Student: How does a small helical binder grip a surface where greasy side chains lie among charges, polar groups and exposed backbone? The target is lipopolysaccharide heptosyltransferase I from Helicobacter.

Its sequence is: MGGGGYKILINPFSNACQYTLSQKGWLKLIEQICQNSLFTPIVITYPKVYEKFIQDKAEYEGNTQALSRLVIIKNDEKILNLVALIEQMDCVISTSTGPIHIASNLRIPSIGLYPKFDMVRWGTYSKDYVFIPRPKVSLSPKQEQSIILSTLAKLSIKFRS

The starting minibinder, 63 residues long, is: QESPEDNKEIGEDLIEAARELLREAPNNPEARRLLELAIGVLSEDYPEISQEVIEDIKRVLAQ

Predicted starting complex, target first:
Amino acid sequence: MGGGGYKILINPFSNACQYTLSQKGWLKLIEQICQNSLFTPIVITYPKVYEKFIQDKAEYEGNTQALSRLVIIKNDEKILNLVALIEQMDCVISTSTGPIHIASNLRIPSIGLYPKFDMVRWGTYSKDYVFIPRPKVSLSPKQEQSIILSTLAKLSIKFRS
Amino acid sequence: QESPEDNKEIGEDLIEAARELLREAPNNPEARRLLELAIGVLSEDYPEISQEVIEDIKRVLAQ
Repeated sequence: MGGGGYKILINPFSNACQYTLSQKGWLKLIEQICQNSLFTPIVITYPKVYEKFIQDKAEYEGNTQALSRLVIIKNDEKILNLVALIEQMDCVISTSTGPIHIASNLRIPSIGLYPKFDMVRWGTYSKDYVFIPRPKVSLSPKQEQSIILSTLAKLSIKFRS
Repeated sequence: QESPEDNKEIGEDLIEAARELLREAPNNPEARRLLELAIGVLSEDYPEISQEVIEDIKRVLAQ
């Protein structure tokens, strides 16, 4: 893949999962990972999510120069192609959705943004979690910032030289 | 609506991450940032958070 460093898959797509950051929150996390040259951040899109993700990225008002380091892979909907791509990653950051469970089955390290119930029921190989509550409406800015910073800290601990 | 229980869990994640960073690098500036945010998250919702926990965090931050 292009770029040096560890390949970090960030999965911001969670149509079936209510426990997630806002799209702006996911882009902030991605931007922060982009700012660390130790990492090559990667997002894998599929047809249903591609246009909205590109639009959200274009509307993001943060450090757009840092975001240029993000690798976006335009994939199809075939599960075996997704499995093959995940097998090439050094780490997966995701909510409790398909990609993190694929990573777990492949023994690829992961950081899960998980509610407590899913940590027990849908646990991963890495067992690395950051708590994310089920929002009644949306997470507050302070809650999102806290979850993002905990996730970044876990990533840096996992890949210290 | 934020619940105190959710904010307690979020704050504990910040504190644990900060402790791991400090264990590996005692003056890690990101650990300080995490602890400051933990105070903010925990301070807004507690009669049940002990003043001792907040004071312990402040001692770490004063170093």

Tutor: It has to cover nonpolar surface while giving partners to the polar groups it takes out of water. The structures here are modeled, and every binding effect is a prediction rather than a measurement.

Student: The first trial is Leu14Arg. The binder's Leu14, in helix 1, rests against target Ser146. What's the likely effect?

Tutor: Likely a large loss in binding, with no reliable bound arrangement. A long, charged side chain may be hard to accommodate there. The starting design remains the incumbent, our best so far.

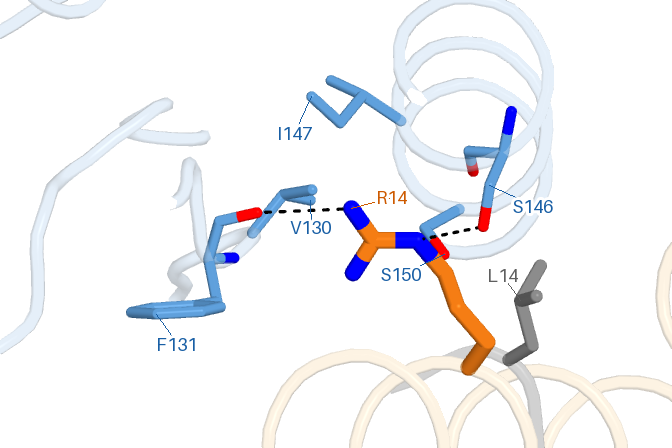
Leu14Arg, with the old side chain gray, the new one orange, and target residues including Ser146 and Ser150 blue. Throughout, dashed lines are the polar contacts of just the one model drawn; a bond that most other predictions lack is treated as absent in the text.

Student: Binder Asp6 touches target Phe131 and Pro133. Would you keep Asp6Trp or drop it?

Tutor: Drop it; predicted binding suffers badly. The binder has no dependable placement, so I can only suggest that the indole is too bulky.

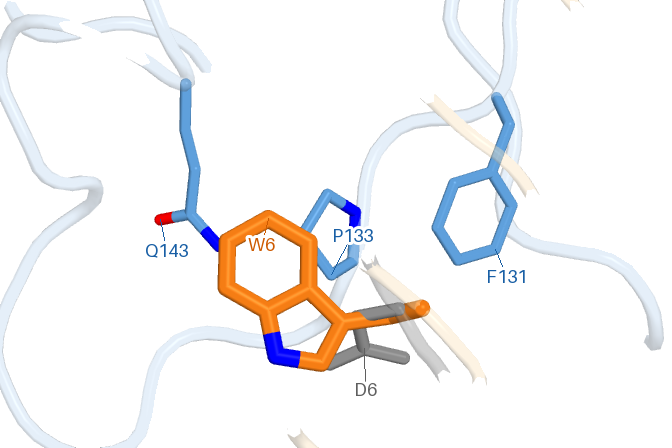
Asp6Trp, overlaid on the incumbent's pose, near target Phe131 and Pro133.

Student: Binder Glu9 pairs with target Lys116 and touches Phe131, Asp13 hydrogen-bonds to the target's Phe131 backbone, and Leu21 meets target Ile157. Is binding gained or reduced with Glu9Leu + Asp13Leu + Leu21Glu?

Tutor: Greatly reduced, in the prediction, and no convincing complex emerges. Removing polar partners or putting charge beside isoleucine could each hurt, but this trial cannot separate them.

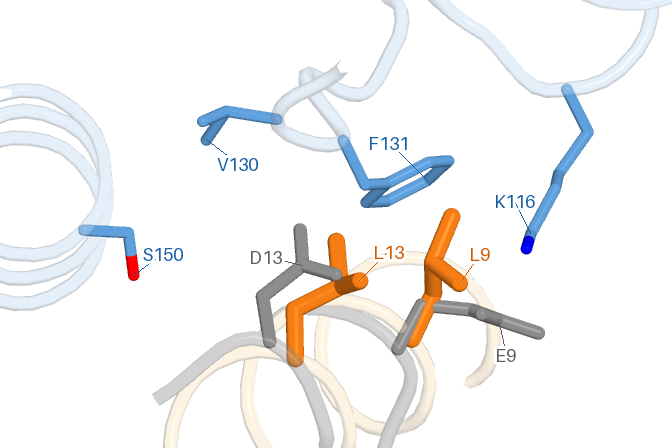
Asp13Leu and Glu9Leu on the incumbent's pose, near target Lys116 and Phe131.

Student: Asp6Lys, reversing the charge beside target Phe131 and Pro133, would impair recognition. True?

Tutor: True, modeled recognition is severely impaired, and the new contacts are uncertain. Since tryptophan also fails, this position may prefer a short or acidic side chain.

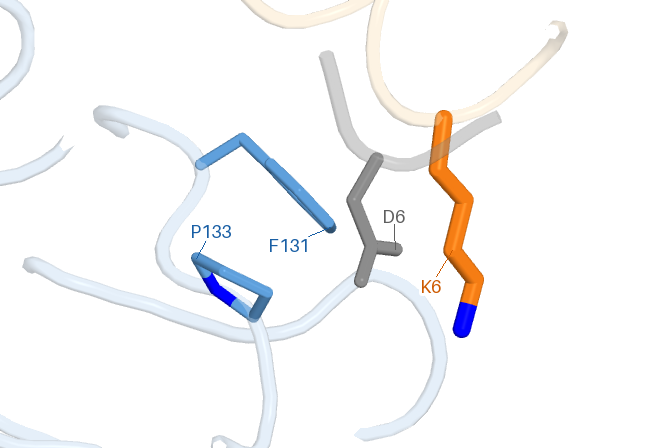
Asp6Lys on the incumbent's pose, beside target Phe131 and Pro133.

Student: What should Asp13Tyr + Leu14Arg + Leu34Trp do? The original residues meet the target's Phe131 backbone, Ser146 and Leu149, respectively.

Tutor: Expect a steep loss in binding, with no settled pose. Leu14Arg is damaging alone, so we learn little about its companions.

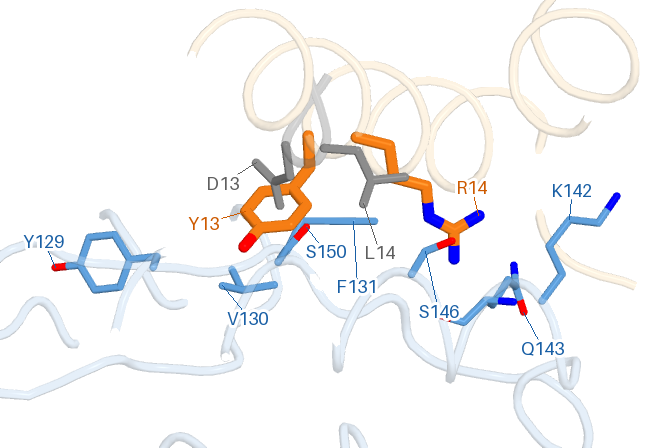
Asp13Tyr and Leu14Arg on the incumbent's pose, near target Phe131 and Ser146.

Student: Glu2, in a binder loop, hydrogen-bonds to target Ser140 and lies against Gln143. Keep Glu2Gln or drop it?

Tutor: Drop it; computed binding falls sharply, and the placement becomes doubtful. Glutamine is nearly the same size, which suggests the negative charge matters.

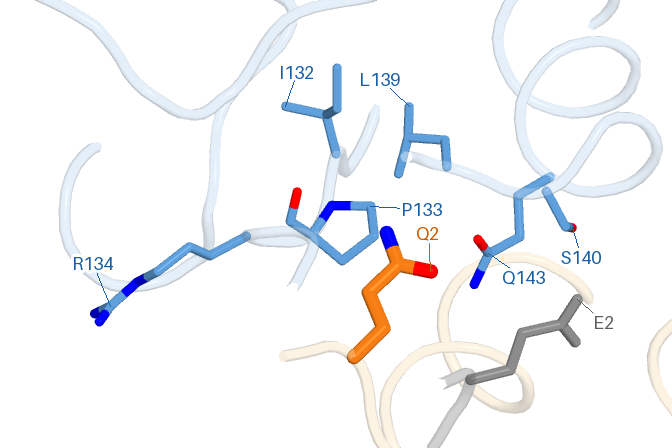
Glu2Gln on the incumbent's pose, near target Ser140 and Gln143.

Student: Asp13Leu alone replaces the binder's link to the target's Phe131 backbone. Is binding gained or reduced?

Tutor: Predicted binding is much reduced, without a trustworthy pose. Leucine's side chain cannot hydrogen-bond, so it may leave that backbone unpartnered.

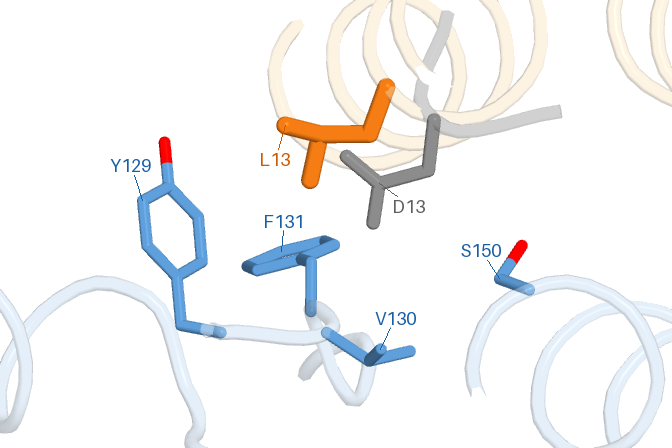
Asp13Leu near target Val130, Phe131 and Ser150.

Student: Binder Asp6 touches target Phe131 and Pro133, while Glu9 and Glu44 form salt bridges to target Lys116 and Lys142. Asp6Phe + Glu9Tyr + Glu44Asp would impair recognition. True?

Tutor: True, and heavily, according to the model, which finds no clear docking arrangement. Aromatic bulk, lost charge and shorter reach are all possible causes.

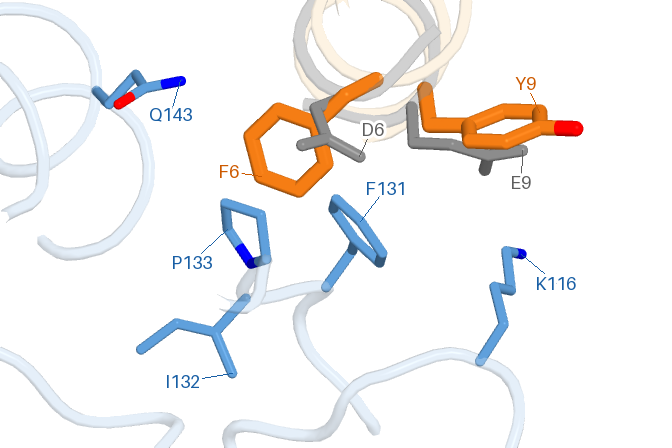
Asp6Phe and Glu9Tyr on the incumbent's pose, near target Lys116, Phe131 and Pro133.

Student: What's the likely effect of Asp13Ile, again at the hydrogen bond to target Phe131?

Tutor: Likely a large loss in binding. No contacts can be trusted, but the resemblance to the leucine result points to a need for a polar tip.

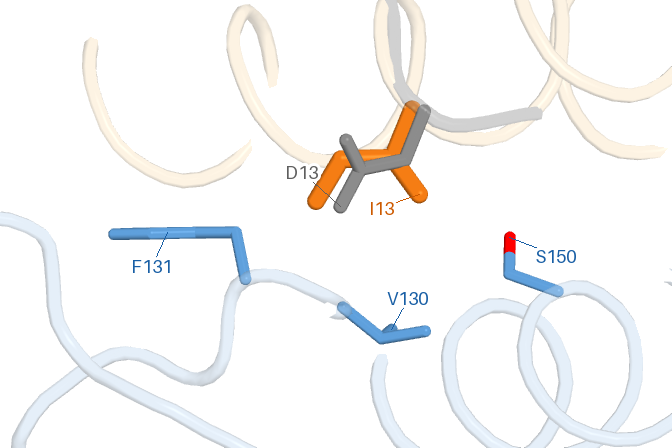
Asp13Ile on the incumbent's pose, near target Val130, Phe131 and Ser150.

Student: Glu2Asn changes the residue that meets target Ser140 and Gln143. Would you keep it?

Tutor: No; expected binding is far weaker, and the pose is unresolved. Both neutral amides fail, strengthening the case for a carboxylate.

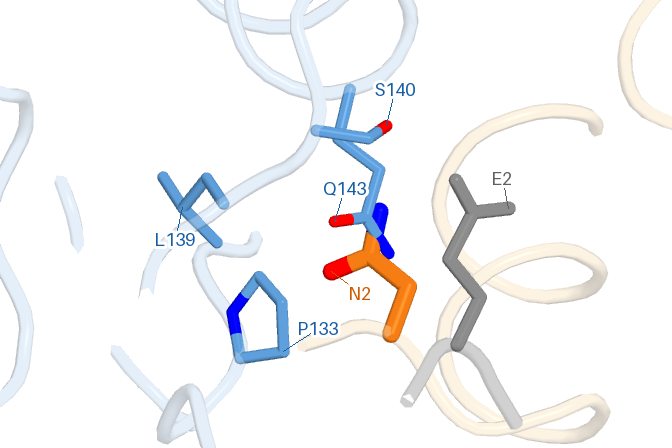
Glu2Asn on the incumbent's pose, near target Ser140 and Gln143.

Student: Binder Asn7 hydrogen-bonds to target Gln143, Glu9 meets target Lys116 and Phe131, and Leu14 touches target Ser146. Does Asn7Glu + Glu9Val + Leu14Glu raise or reduce binding?

Tutor: It reduces predicted binding, leaving no well-defined complex. Charge at binder position 14 may again be unwelcome, though either other edit could contribute.

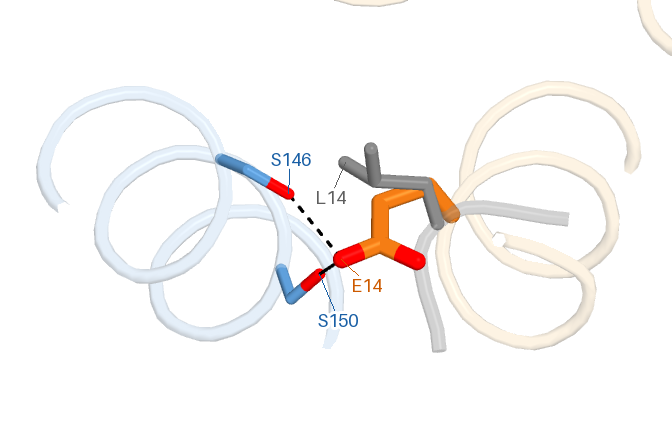
Leu14Glu beside target Ser146 and Ser150.

Student: Glu44, in binder helix 2, pairs with target Lys142. Is it true that Glu44Ile would impair recognition?

Tutor: True, the predicted damage is large. Losing an acid near lysine is one possible reason, but without a credible pose the cause stays open.

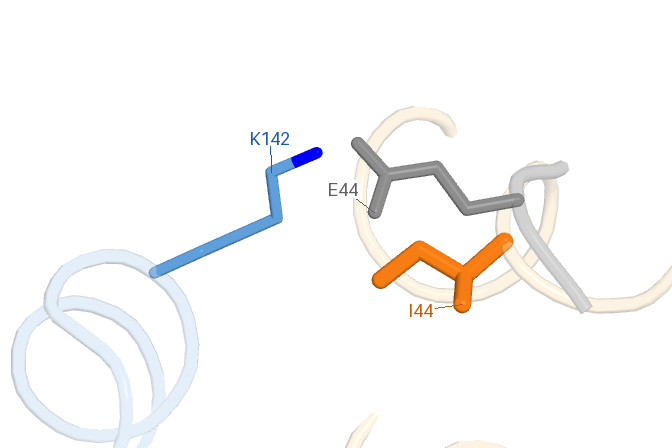
Glu44Ile on the incumbent's pose, beside target Lys142.

Student: Binder Glu20 leans on target Ile157. What would you expect from Glu20Ala?

Tutor: Likely a gain in binding, so this becomes the incumbent. Alanine still touches target Ile157, while binder Glu2 loses its packing against target Ser140. Alanine favors helices and spares a nonpolar neighbor an adjacent charge; either could explain the gain.

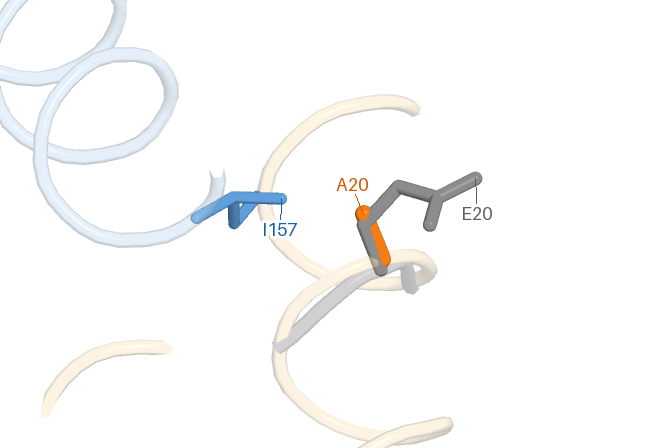
Glu20Ala beside target Ile157.

Student: On that incumbent, would you keep or drop Asp13Gln + Ile39Lys + Asp45Asn? Binder Asp13 bonds to the target's Phe131 backbone, and the other two make no lasting target contact.

Tutor: Keep it; predicted binding improves, and all three edits carry forward. Gln13 preserves the backbone hydrogen bond and also nestles against target Val130, Phe131 and Ser150. Binder Glu2 regains its packing with target Ser140, while Glu44 loses its salt bridge to target Lys142, so that bridge seems dispensable here. A longer polar side chain plausibly serves both bonding and packing, but no variant isolates Gln13's share.

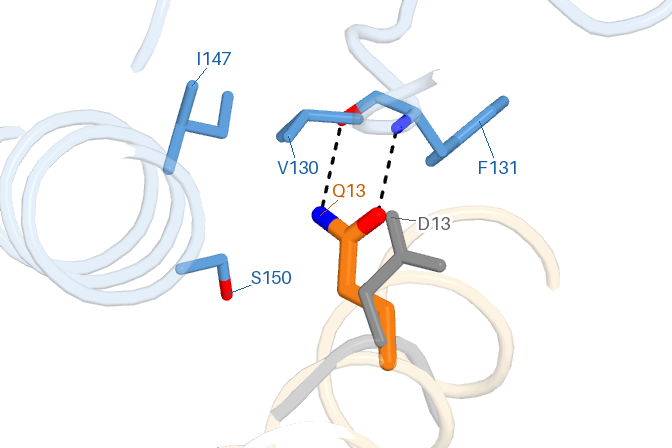
Asp13Gln among target Val130, Phe131, Ile147 and Ser150.

Student: Ala38, in binder helix 2, has no consistent contact with the target. Is binding gained or reduced with Ala38Met?

Tutor: Gained, by a large predicted margin, making this the incumbent. Met38 reaches target Leu149, and the binder repositions. Its Ile10, Leu14 and Ala17 pick up target Ile147, Leu149 and Ser150, respectively, while its Asp6, Leu34 and Leu37 let go of target Phe131, Leu149 and Gln145. Flexible, nonpolar methionine probably fills space that alanine cannot, helping both helices settle.

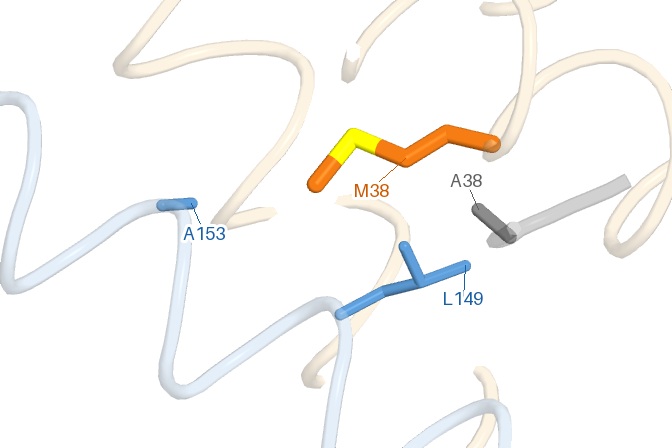
Ala38Met near target Leu149 and Ala153, with the earlier binder overlaid on the variant's pose.

Student: Binder Glu30 now touches target Asn36. Glu30Leu would impair recognition. True?

Tutor: Not true; modeled recognition stays about steady, and the incumbent is retained. Leucine keeps target Asn36 and adds target Phe39 and Ser156, but binder Tyr46 loses a hydrogen bond to target Ser146. Those changes may offset each other.

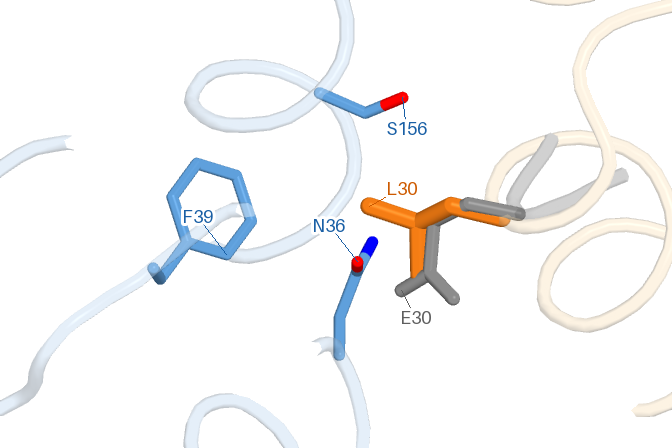
Glu30Leu near target Asn36, Phe39 and Ser156.

Student: Binder Asp6 now touches target Pro133, Glu9 meets target Lys116 and Phe131, and Glu30 meets target Asn36. What's the likely effect of Asp6Arg + Glu9Leu + Glu30Val?

Tutor: Likely a loss in binding, so the incumbent stays. Arg6 keeps target Pro133 and adds a hydrogen bond to the target's Arg134 backbone, and Val30 keeps target Asn36. Leu9 still touches target Phe131 but gives up the Lys116 salt bridge, and binder Glu2 loses its hydrogen bond to target Ser140. These losses may outweigh the new bond, though no single edit can be blamed.

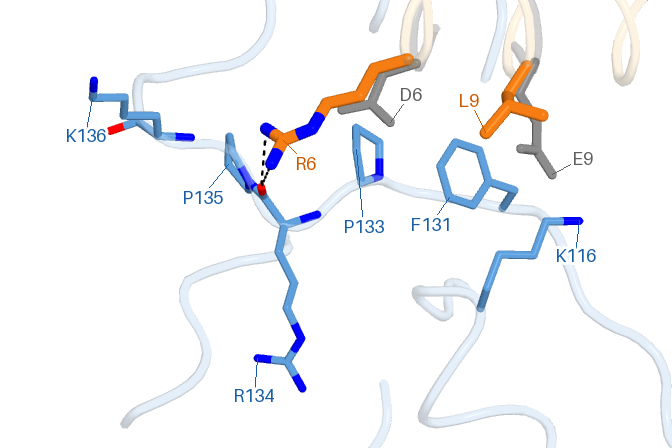
Asp6Arg and Glu9Leu near target Lys116, Phe131, Pro133 and Arg134.

Student: Which design is best overall?

Tutor: The one carrying Asp13Gln + Glu20Ala + Ala38Met + Ile39Lys + Asp45Asn. It is predicted to bind far better than the start, with a confidently modeled interface.

Its sequence is: QESPEDNKEIGEQLIEAARALLREAPNNPEARRLLELMKGVLSENYPEISQEVIEDIKRVLAQ

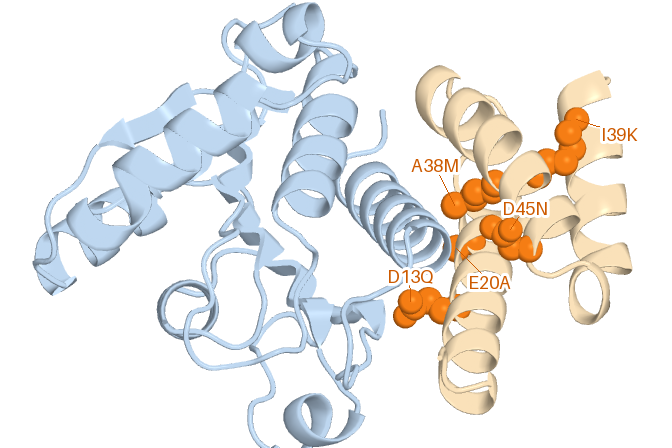
The whole final complex, with the target pale blue, the binder pale orange, and side chains that differ from the start as orange spheres.

Student: So what does this target want from a binder?

Tutor: The predictions favor a nonpolar center. Binder Leu14, Leu37, Met38 and Val41 gather around target Leu149, Ile10 covers target Phe131, Pro133 and Ile147, and Leu21 meets target Ala153 and Ile157. Methionine at binder position 38 has the strongest support, and alanine is preferred to glutamate at 20.

Around that center they favor matched polar groups: binder Gln13 for the target's Phe131 backbone, Glu2 for target Ser140, and Glu9 and Glu24 for target Lys116 and Arg160, although neither salt bridge is tested alone. On the binder, they argue against arginine at 14, purely nonpolar side chains at 13, neutral amides at 2, tryptophan or lysine at 6, and isoleucine at 44.